The target was uL24, a protein of the large ribosomal subunit, from Pseudomonadota. The site lay mostly on its strands, where acidic side chains sat among basic and greasy ones, and the binder was a nanobody.

Target sequence: MKRIKSGDEVIVIAGKSKGHIGKVLRVIDDAVVVEGGNLIKKHIKPNPQKPENKGGIIAREAPLHVSNVAHYNPVTKKADKVGFKYLESNGVSKKVRYYKSNNEIIDRI

Starting nanobody: DVQLQESGGGLVQAGGSLRLSCAASGSVSSMKSMGWWRQAPGKEREFVARIESGGSIDLADSVKGRFTISIDSAENTLALQMNRLKPEDTAVYYCFAYRYFSYWGQGTQVTVSS

Computed backbone of the complex, before any changes:
Amino acid sequence: MKRIKSGDEVIVIAGKSKGHIGKVLRVIDDAVVVEGGNLIKKHIKPNPQKPENKGGIIAREAPLHVSNVAHYNPVTKKADKVGFKYLESNGVSKKVRYYKSNNEIIDRI
Amino acid sequence: DVQLQESGGGLVQAGGSLRLSCAASGSVSSMKSMGWWRQAPGKEREFVARIESGGSIDLADSVKGRFTISIDSAENTLALQMNRLKPEDTAVYYCFAYRYFSYWGQGTQVTVSS
Repeated sequence: MKRIKSGDEVIVIAGKSKGHIGKVLRVIDDAVVVEGGNLIKKHIKPNPQKPENKGGIIAREAPLHVSNVAHYNPVTKKADKVGFKYLESNGVSKKVRYYKSNNEIIDRI
Repeated sequence: DVQLQESGGGLVQAGGSLRLSCAASGSVSSMKSMGWWRQAPGKEREFVARIESGGSIDLADSVKGRFTISIDSAENTLALQMNRLKPEDTAVYYCFAYRYFSYWGQGTQVTVSS
């Protein structure tokens, strides 16, 4: 079970985007793409086969190394570490993530 | 690619209201999520509101009870109704949408005078 998944709320703890809080859009190996974080300008060239695509300069999130982000605990409003534990429901044991600082469960249904 | 264009910004007195609109060149119903971020001078871009394809809505704590996010599928637009505006709400407001890639608008200025 990975510590950081798509949909998690994270805070950037190092680099140019330090302090940015946002939702993980996707995870790519040892990097994450965070909504609104590490925005760079990217040139998009016109595509003659798609006339509606005129090109230009757009903003896009560049990947951040996982070591530069931490989980953001919305209750404590601080960076947090996560732990793993098992919850039992209807006789089935499920492994879930929780915030270590206040033991709140991270994983949704 | 989806192009997003914000409108509805302007100057308003504290306590007033504004409605921002975001027109999309692609179908808004095909997005996993859409929303609004804002950036005040000298600050990082911060989350304001998000609506997901399942209808789930997230609002920043600072705007709960004052802002409402909605999608108008017939007009193919995303809206942000901003009530009881405060000087702290002064920022450039950016529309975003996400499916496989993120898409951002150019921003619209909202200025709240005291």

Residues were numbered sequentially along each chain. All structures and binding effects came from computer models and their evaluation, with nothing measured.

At the start, the nanobody's CDR2 formed salt bridges with the target's Lys23 and Glu35, while CDR3 reached Leu25, Arg26, Glu35 and Glu61. The framework took part too: Trp37, Arg45 and Trp104 covered target residues including His20, Gly36, Leu39 and Ala59, and the binder's Asp61 paired with the target's Lys77. Each step mutated the parent, meaning the best design up to that point, and was judged against it.

The first step was Phe96Val+Ser102His, both in CDR3. Phe96 had rested against the target's Glu35, and Ser102 had hydrogen-bonded to its Glu61. Computed binding went down sharply, and the parent stayed. The variant could not be placed reliably. Losing the ring or crowding the serine's position might each have been responsible.

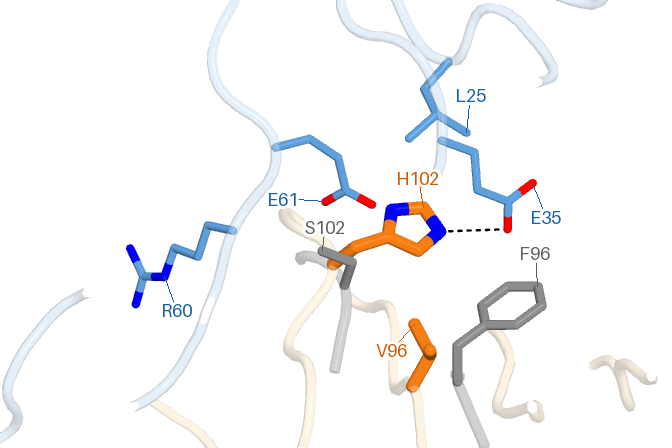
Phe96Val+Ser102His near target Leu25, Glu35, Arg60 and Glu61, with old side chains gray, new ones orange and target residues blue. These views use one predicted model apiece and draw its polar contacts as dashes; the text follows the consensus of the predictions, so the two can differ.

Next came Tyr100Phe, at a CDR3 residue whose backbone hydrogen-bonded to the target's Arg26. This was predicted to be tolerated, though without a gain to justify keeping it. The backbone bond survived, suggesting that the hydroxyl was dispensable, and the binder's Gln106 picked up a hydrogen bond to the backbone of target Ile57.

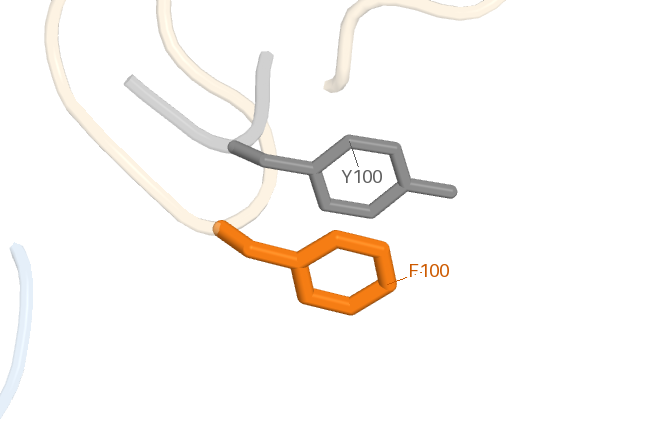
Tyr100Phe, with no target residue close enough to be drawn.

Phe96Pro+Phe101Tyr replaced the ring beside target Glu35 and a CDR3 ring that grazed target Arg60. The pair was predicted to be damaging and was dropped. Neither new residue held a steady contact. The binder's Trp104 gained a backbone hydrogen bond with target Ala59, but the salt bridge to target Lys77 disappeared. Proline may have distorted the base of the loop, although the two effects were not separated.

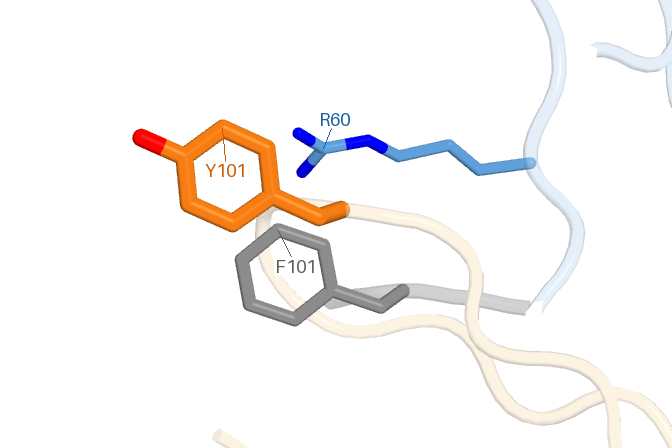
Phe101Tyr beside target Arg60.

Arg50Met+Phe101Tyr combined that same tyrosine with a CDR2 mutation. Arg50 had formed a salt bridge with target Glu35 while lying against the like-charged Lys23. Computed binding fell a long way, leaving the parent in place. No dependable arrangement emerged, but methionine could not have maintained the salt bridge, making it a plausible culprit.

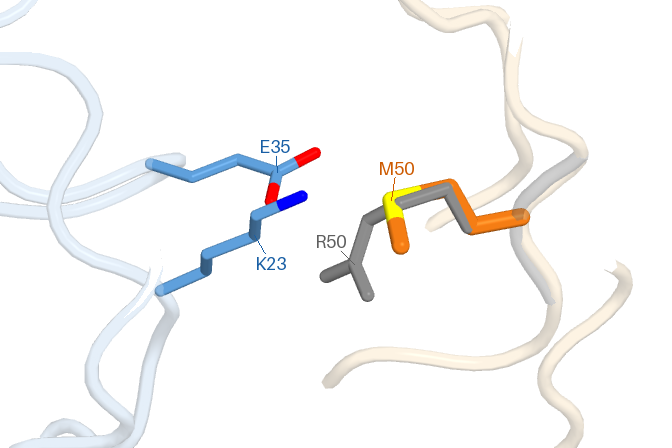
Arg50Met, laid onto the parent's pose, with target Lys23 and Glu35.

In Tyr98Thr+Tyr100Phe, two CDR3 tyrosines changed. Tyr98 had leaned on target Leu25 and hydrogen-bonded to its backbone, while Tyr100 bonded to Arg26. Computed binding went down, the placement was uncertain, and the variant was discarded. Since Tyr100Phe alone had been tolerated, suspicion fell on threonine, perhaps too short and polar to cover a leucine.

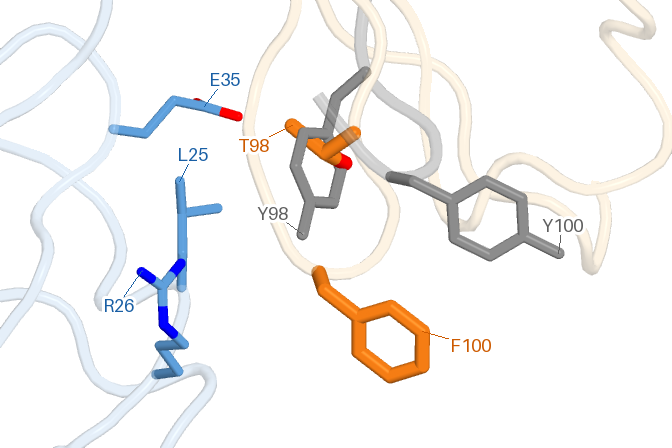
Tyr98Thr+Tyr100Phe with target Leu25, Arg26 and Glu35.

Arg50Trp+Phe96Lys then altered two residues that both met target Glu35, one through charge and one through its ring. The prediction was that this was severely damaging, so the parent remained. The models settled on no clear complex. Apparently, a positive charge at 96 could not make up for removing both original side chains.

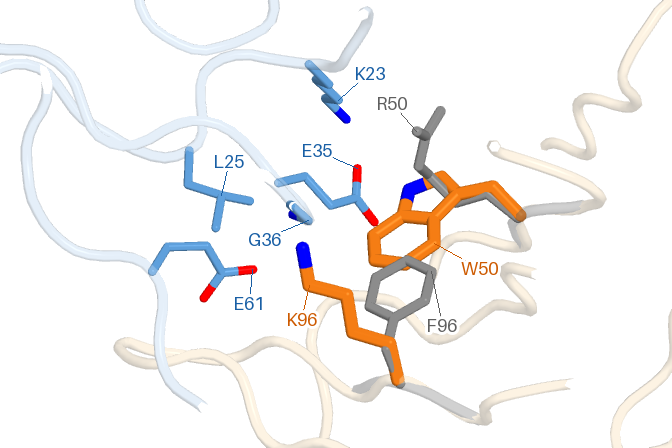
Arg50Trp+Phe96Lys, laid onto the parent's pose, with target Lys23, Leu25, Glu35, Gly36 and Glu61.

Phe96Arg, made alone, exchanged the ring next to target Glu35 for an opposite charge. Computed binding dropped steeply, and the mutation was rejected. With no reliable placement, the cause could only be inferred: position 96 seemed to need aromatic packing more than a partner for the acid.

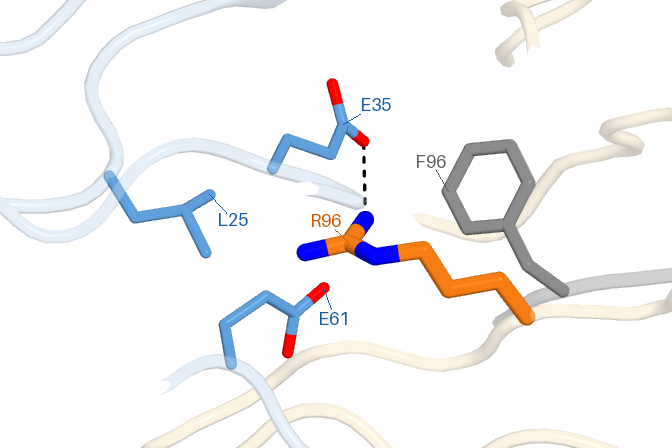
Phe96Arg with target Leu25, Glu35 and Glu61.

The following step, Arg50Asn+Tyr98Leu, replaced the arginine paired with target Glu35 and the tyrosine on target Leu25. It was predicted to be highly damaging and was not kept. Here too the binder's position was unresolved. Asparagine lacked arginine's reach and charge, but this pair could not reveal what the leucine contributed.

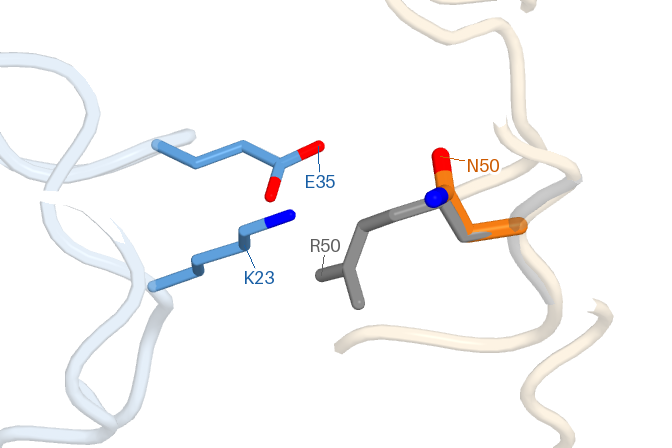
Arg50Asn, laid onto the parent's pose, with target Lys23 and Glu35.

Tyr98Leu+Tyr103Phe changed the tyrosine on target Leu25 together with a CDR3 tyrosine that had no steady contact. Computed binding went up, and this became the parent. Leu98 nestled against Leu25 without the old hydrogen bond, and Phe103 brushed target Arg60. In the framework, Glu44 now touched the target's Ser17 and His20, and Arg45 made a backbone hydrogen bond to His20. A compact leucine may have let the framework settle closer, though the credit belonged to the pair.

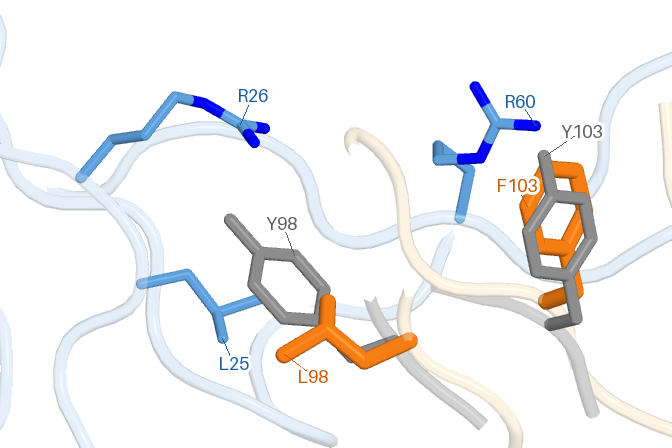
Tyr98Leu+Tyr103Phe with target Leu25, Arg26 and Arg60.

Leu98Phe put a ring back where leucine had met target Leu25. This was predicted to be damaging, so leucine stayed. Phenylalanine still touched Leu25, but the new framework contacts with target Ser17 and His20 vanished. That supported the idea that a ring here held the binder slightly out of position.

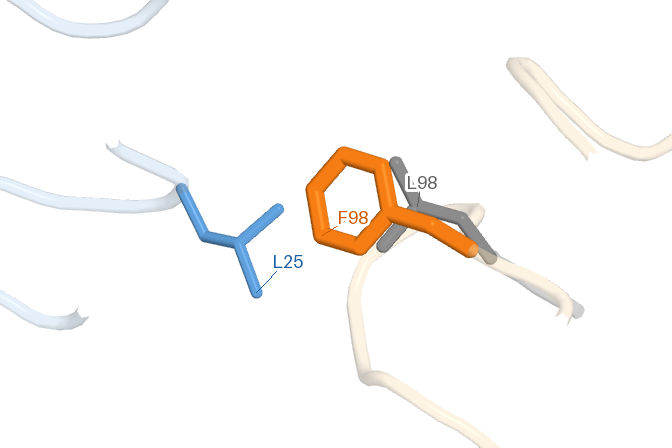
Leu98Phe beside target Leu25.

Phe101Lys concerned a CDR3 ring that only skimmed the target's Arg26 and Arg60. Down went computed binding, by a wide margin, and the parent was retained. The variant found no trustworthy placement. Lysine between two arginines was probably repelled, and the ring may also have supported the loop.

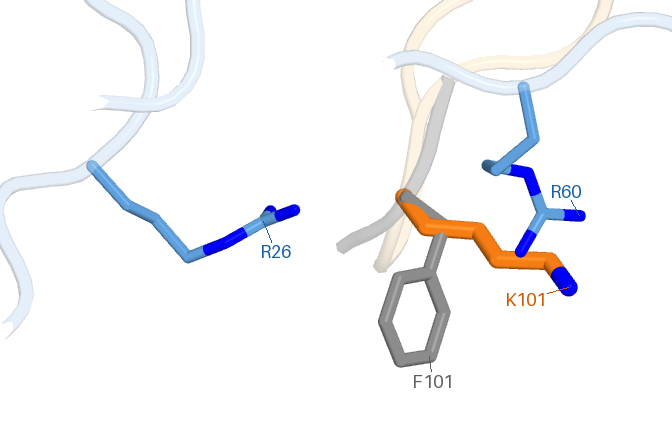
Phe101Lys, laid onto the parent's pose, with target Arg26 and Arg60.

Phe96Tyr added a hydroxyl to the ring lying against target Glu35. The mutation was predicted to be advantageous and was carried forward. Tyr96 preserved the packing and added a hydrogen bond to Glu35, although the binder's Trp37 lost touch with target His20. Unlike the earlier replacements, tyrosine offered the acid a partner while keeping the ring, which likely explained the gain.

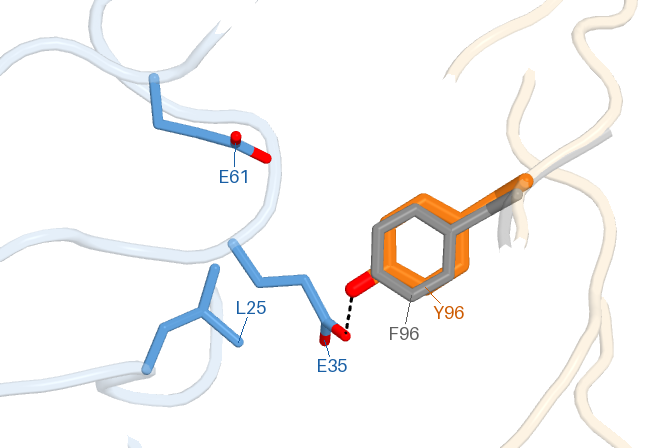
Phe96Tyr with target Leu25, Glu35 and Glu61.

Ser33Arg moved to CDR1, where the serine had made no steady contact. Computed binding rose, giving a new parent. Arg33 lay along target Glu35 and formed a salt bridge with it, while a hydrogen bond from the parent's Gln106 to the backbone of target Ile57 was lost. The long cation seemed to reach the acid without sacrificing any of its existing partners.

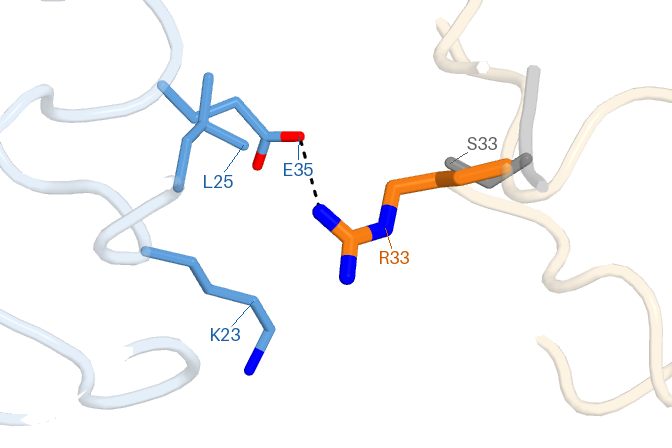
Ser33Arg with target Lys23, Leu25 and Glu35.

Arg33Glu reversed the charge of that salt-bridge partner of target Glu35. It was predicted to be strongly damaging, and arginine stayed. No convincing complex formed in the models, consistent with repulsion between two facing acids.

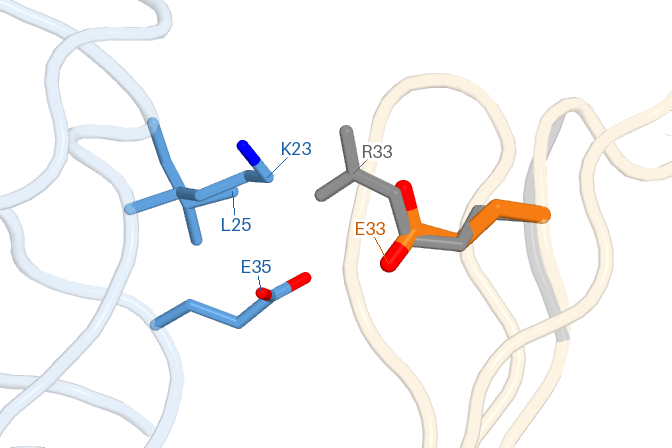
Arg33Glu, laid onto the parent's pose, with target Lys23, Leu25 and Glu35.

Arg33Tyr swapped the same arginine, paired with target Glu35, for a neutral hydrogen-bond donor. Computed binding again fell heavily, so the parent was unchanged. Tyr33 did hydrogen-bond to Glu35, but the salt bridge was gone, and the binder's Arg50 no longer rested against target Lys23. A hydroxyl appeared to be a poor substitute for charge here.

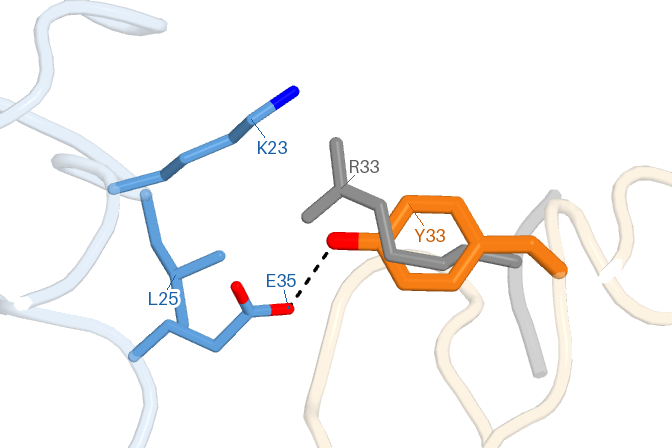
Arg33Tyr with target Lys23, Leu25 and Glu35.

Phe103Ser removed the CDR3 ring that had brushed target Arg60. With computed binding about level, it was predicted to be tolerated but was not adopted. Ser103 made no steady contact. The binder's Asp1 gained a salt bridge with Arg60, while Tyr100 lost its backbone bond to target Arg26. The ring seemed to matter little, hinting that Leu98 had driven the earlier paired gain.

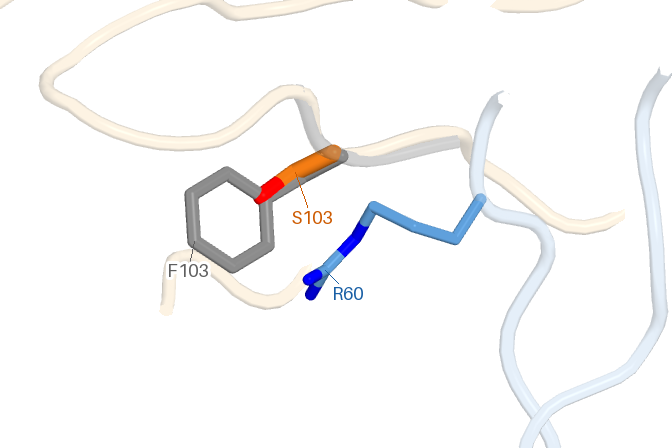
Phe103Ser beside target Arg60.

Arg50Met, now alone, replaced the CDR2 arginine that bridged to target Glu35 and lay against Lys23. The mutation was predicted to be very damaging and was set aside. The binder could not be positioned with confidence. Even with Arg33 present, the salt bridge from position 50 apparently outweighed any repulsion from Lys23.

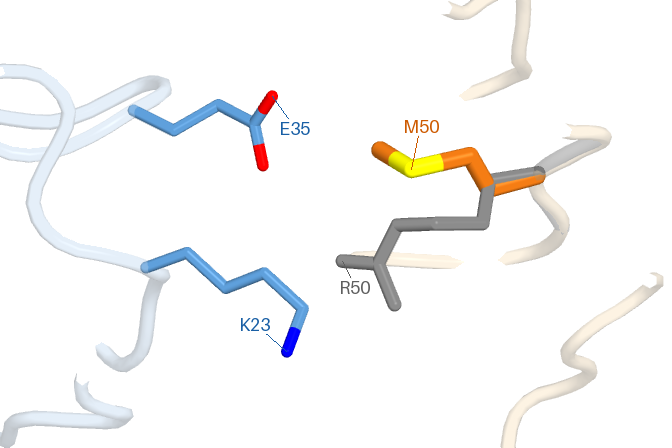
Arg50Met, laid onto the parent's pose, with target Lys23 and Glu35.

The best design overall carried Ser33Arg+Phe96Tyr+Tyr98Leu+Tyr103Phe. Its predicted binding was far better than the starting nanobody's, and its modelled interface was moderately confident.

Final nanobody: DVQLQESGGGLVQAGGSLRLSCAASGSVSSMKRMGWWRQAPGKEREFVARIESGGSIDLADSVKGRFTISIDSAENTLALQMNRLKPEDTAVYYCYALRYFSFWGQGTQVTVSS

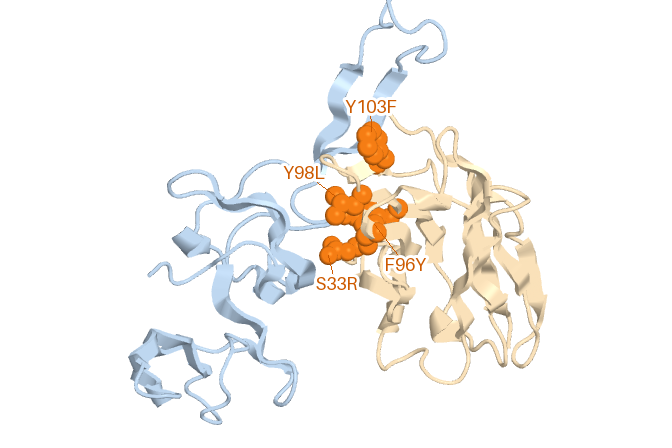
The whole final complex, with the target pale blue, the binder pale orange and side chains that differ from the start as orange spheres.

What the predictions favored, above all, was a binder that surrounded the target's Glu35, with arginines at 33 and 50 for salt bridges and tyrosine at 96 for packing and a hydrogen bond. Against target Leu25 they preferred a medium-sized aliphatic residue, leucine, at 98. Near target Arg60 they favored keeping phenylalanine at 101, while positions 100 and 103 allowed some latitude.

The rest of the modelled interface relied on the binder's Ser102 and Trp104 hydrogen-bonding to target Glu61, and on framework Trp37, Glu44, Arg45 and Asp61 meeting the target around Ser17, His20, Leu39 and Lys77. None of those binder positions was mutated alone, so their requirements remained uncertain. The predictions argued against giving up either arginine, putting an acid opposite Glu35, removing the ring at 96, restoring a ring at 98, or bringing lysine up to the target's Arg26 and Arg60.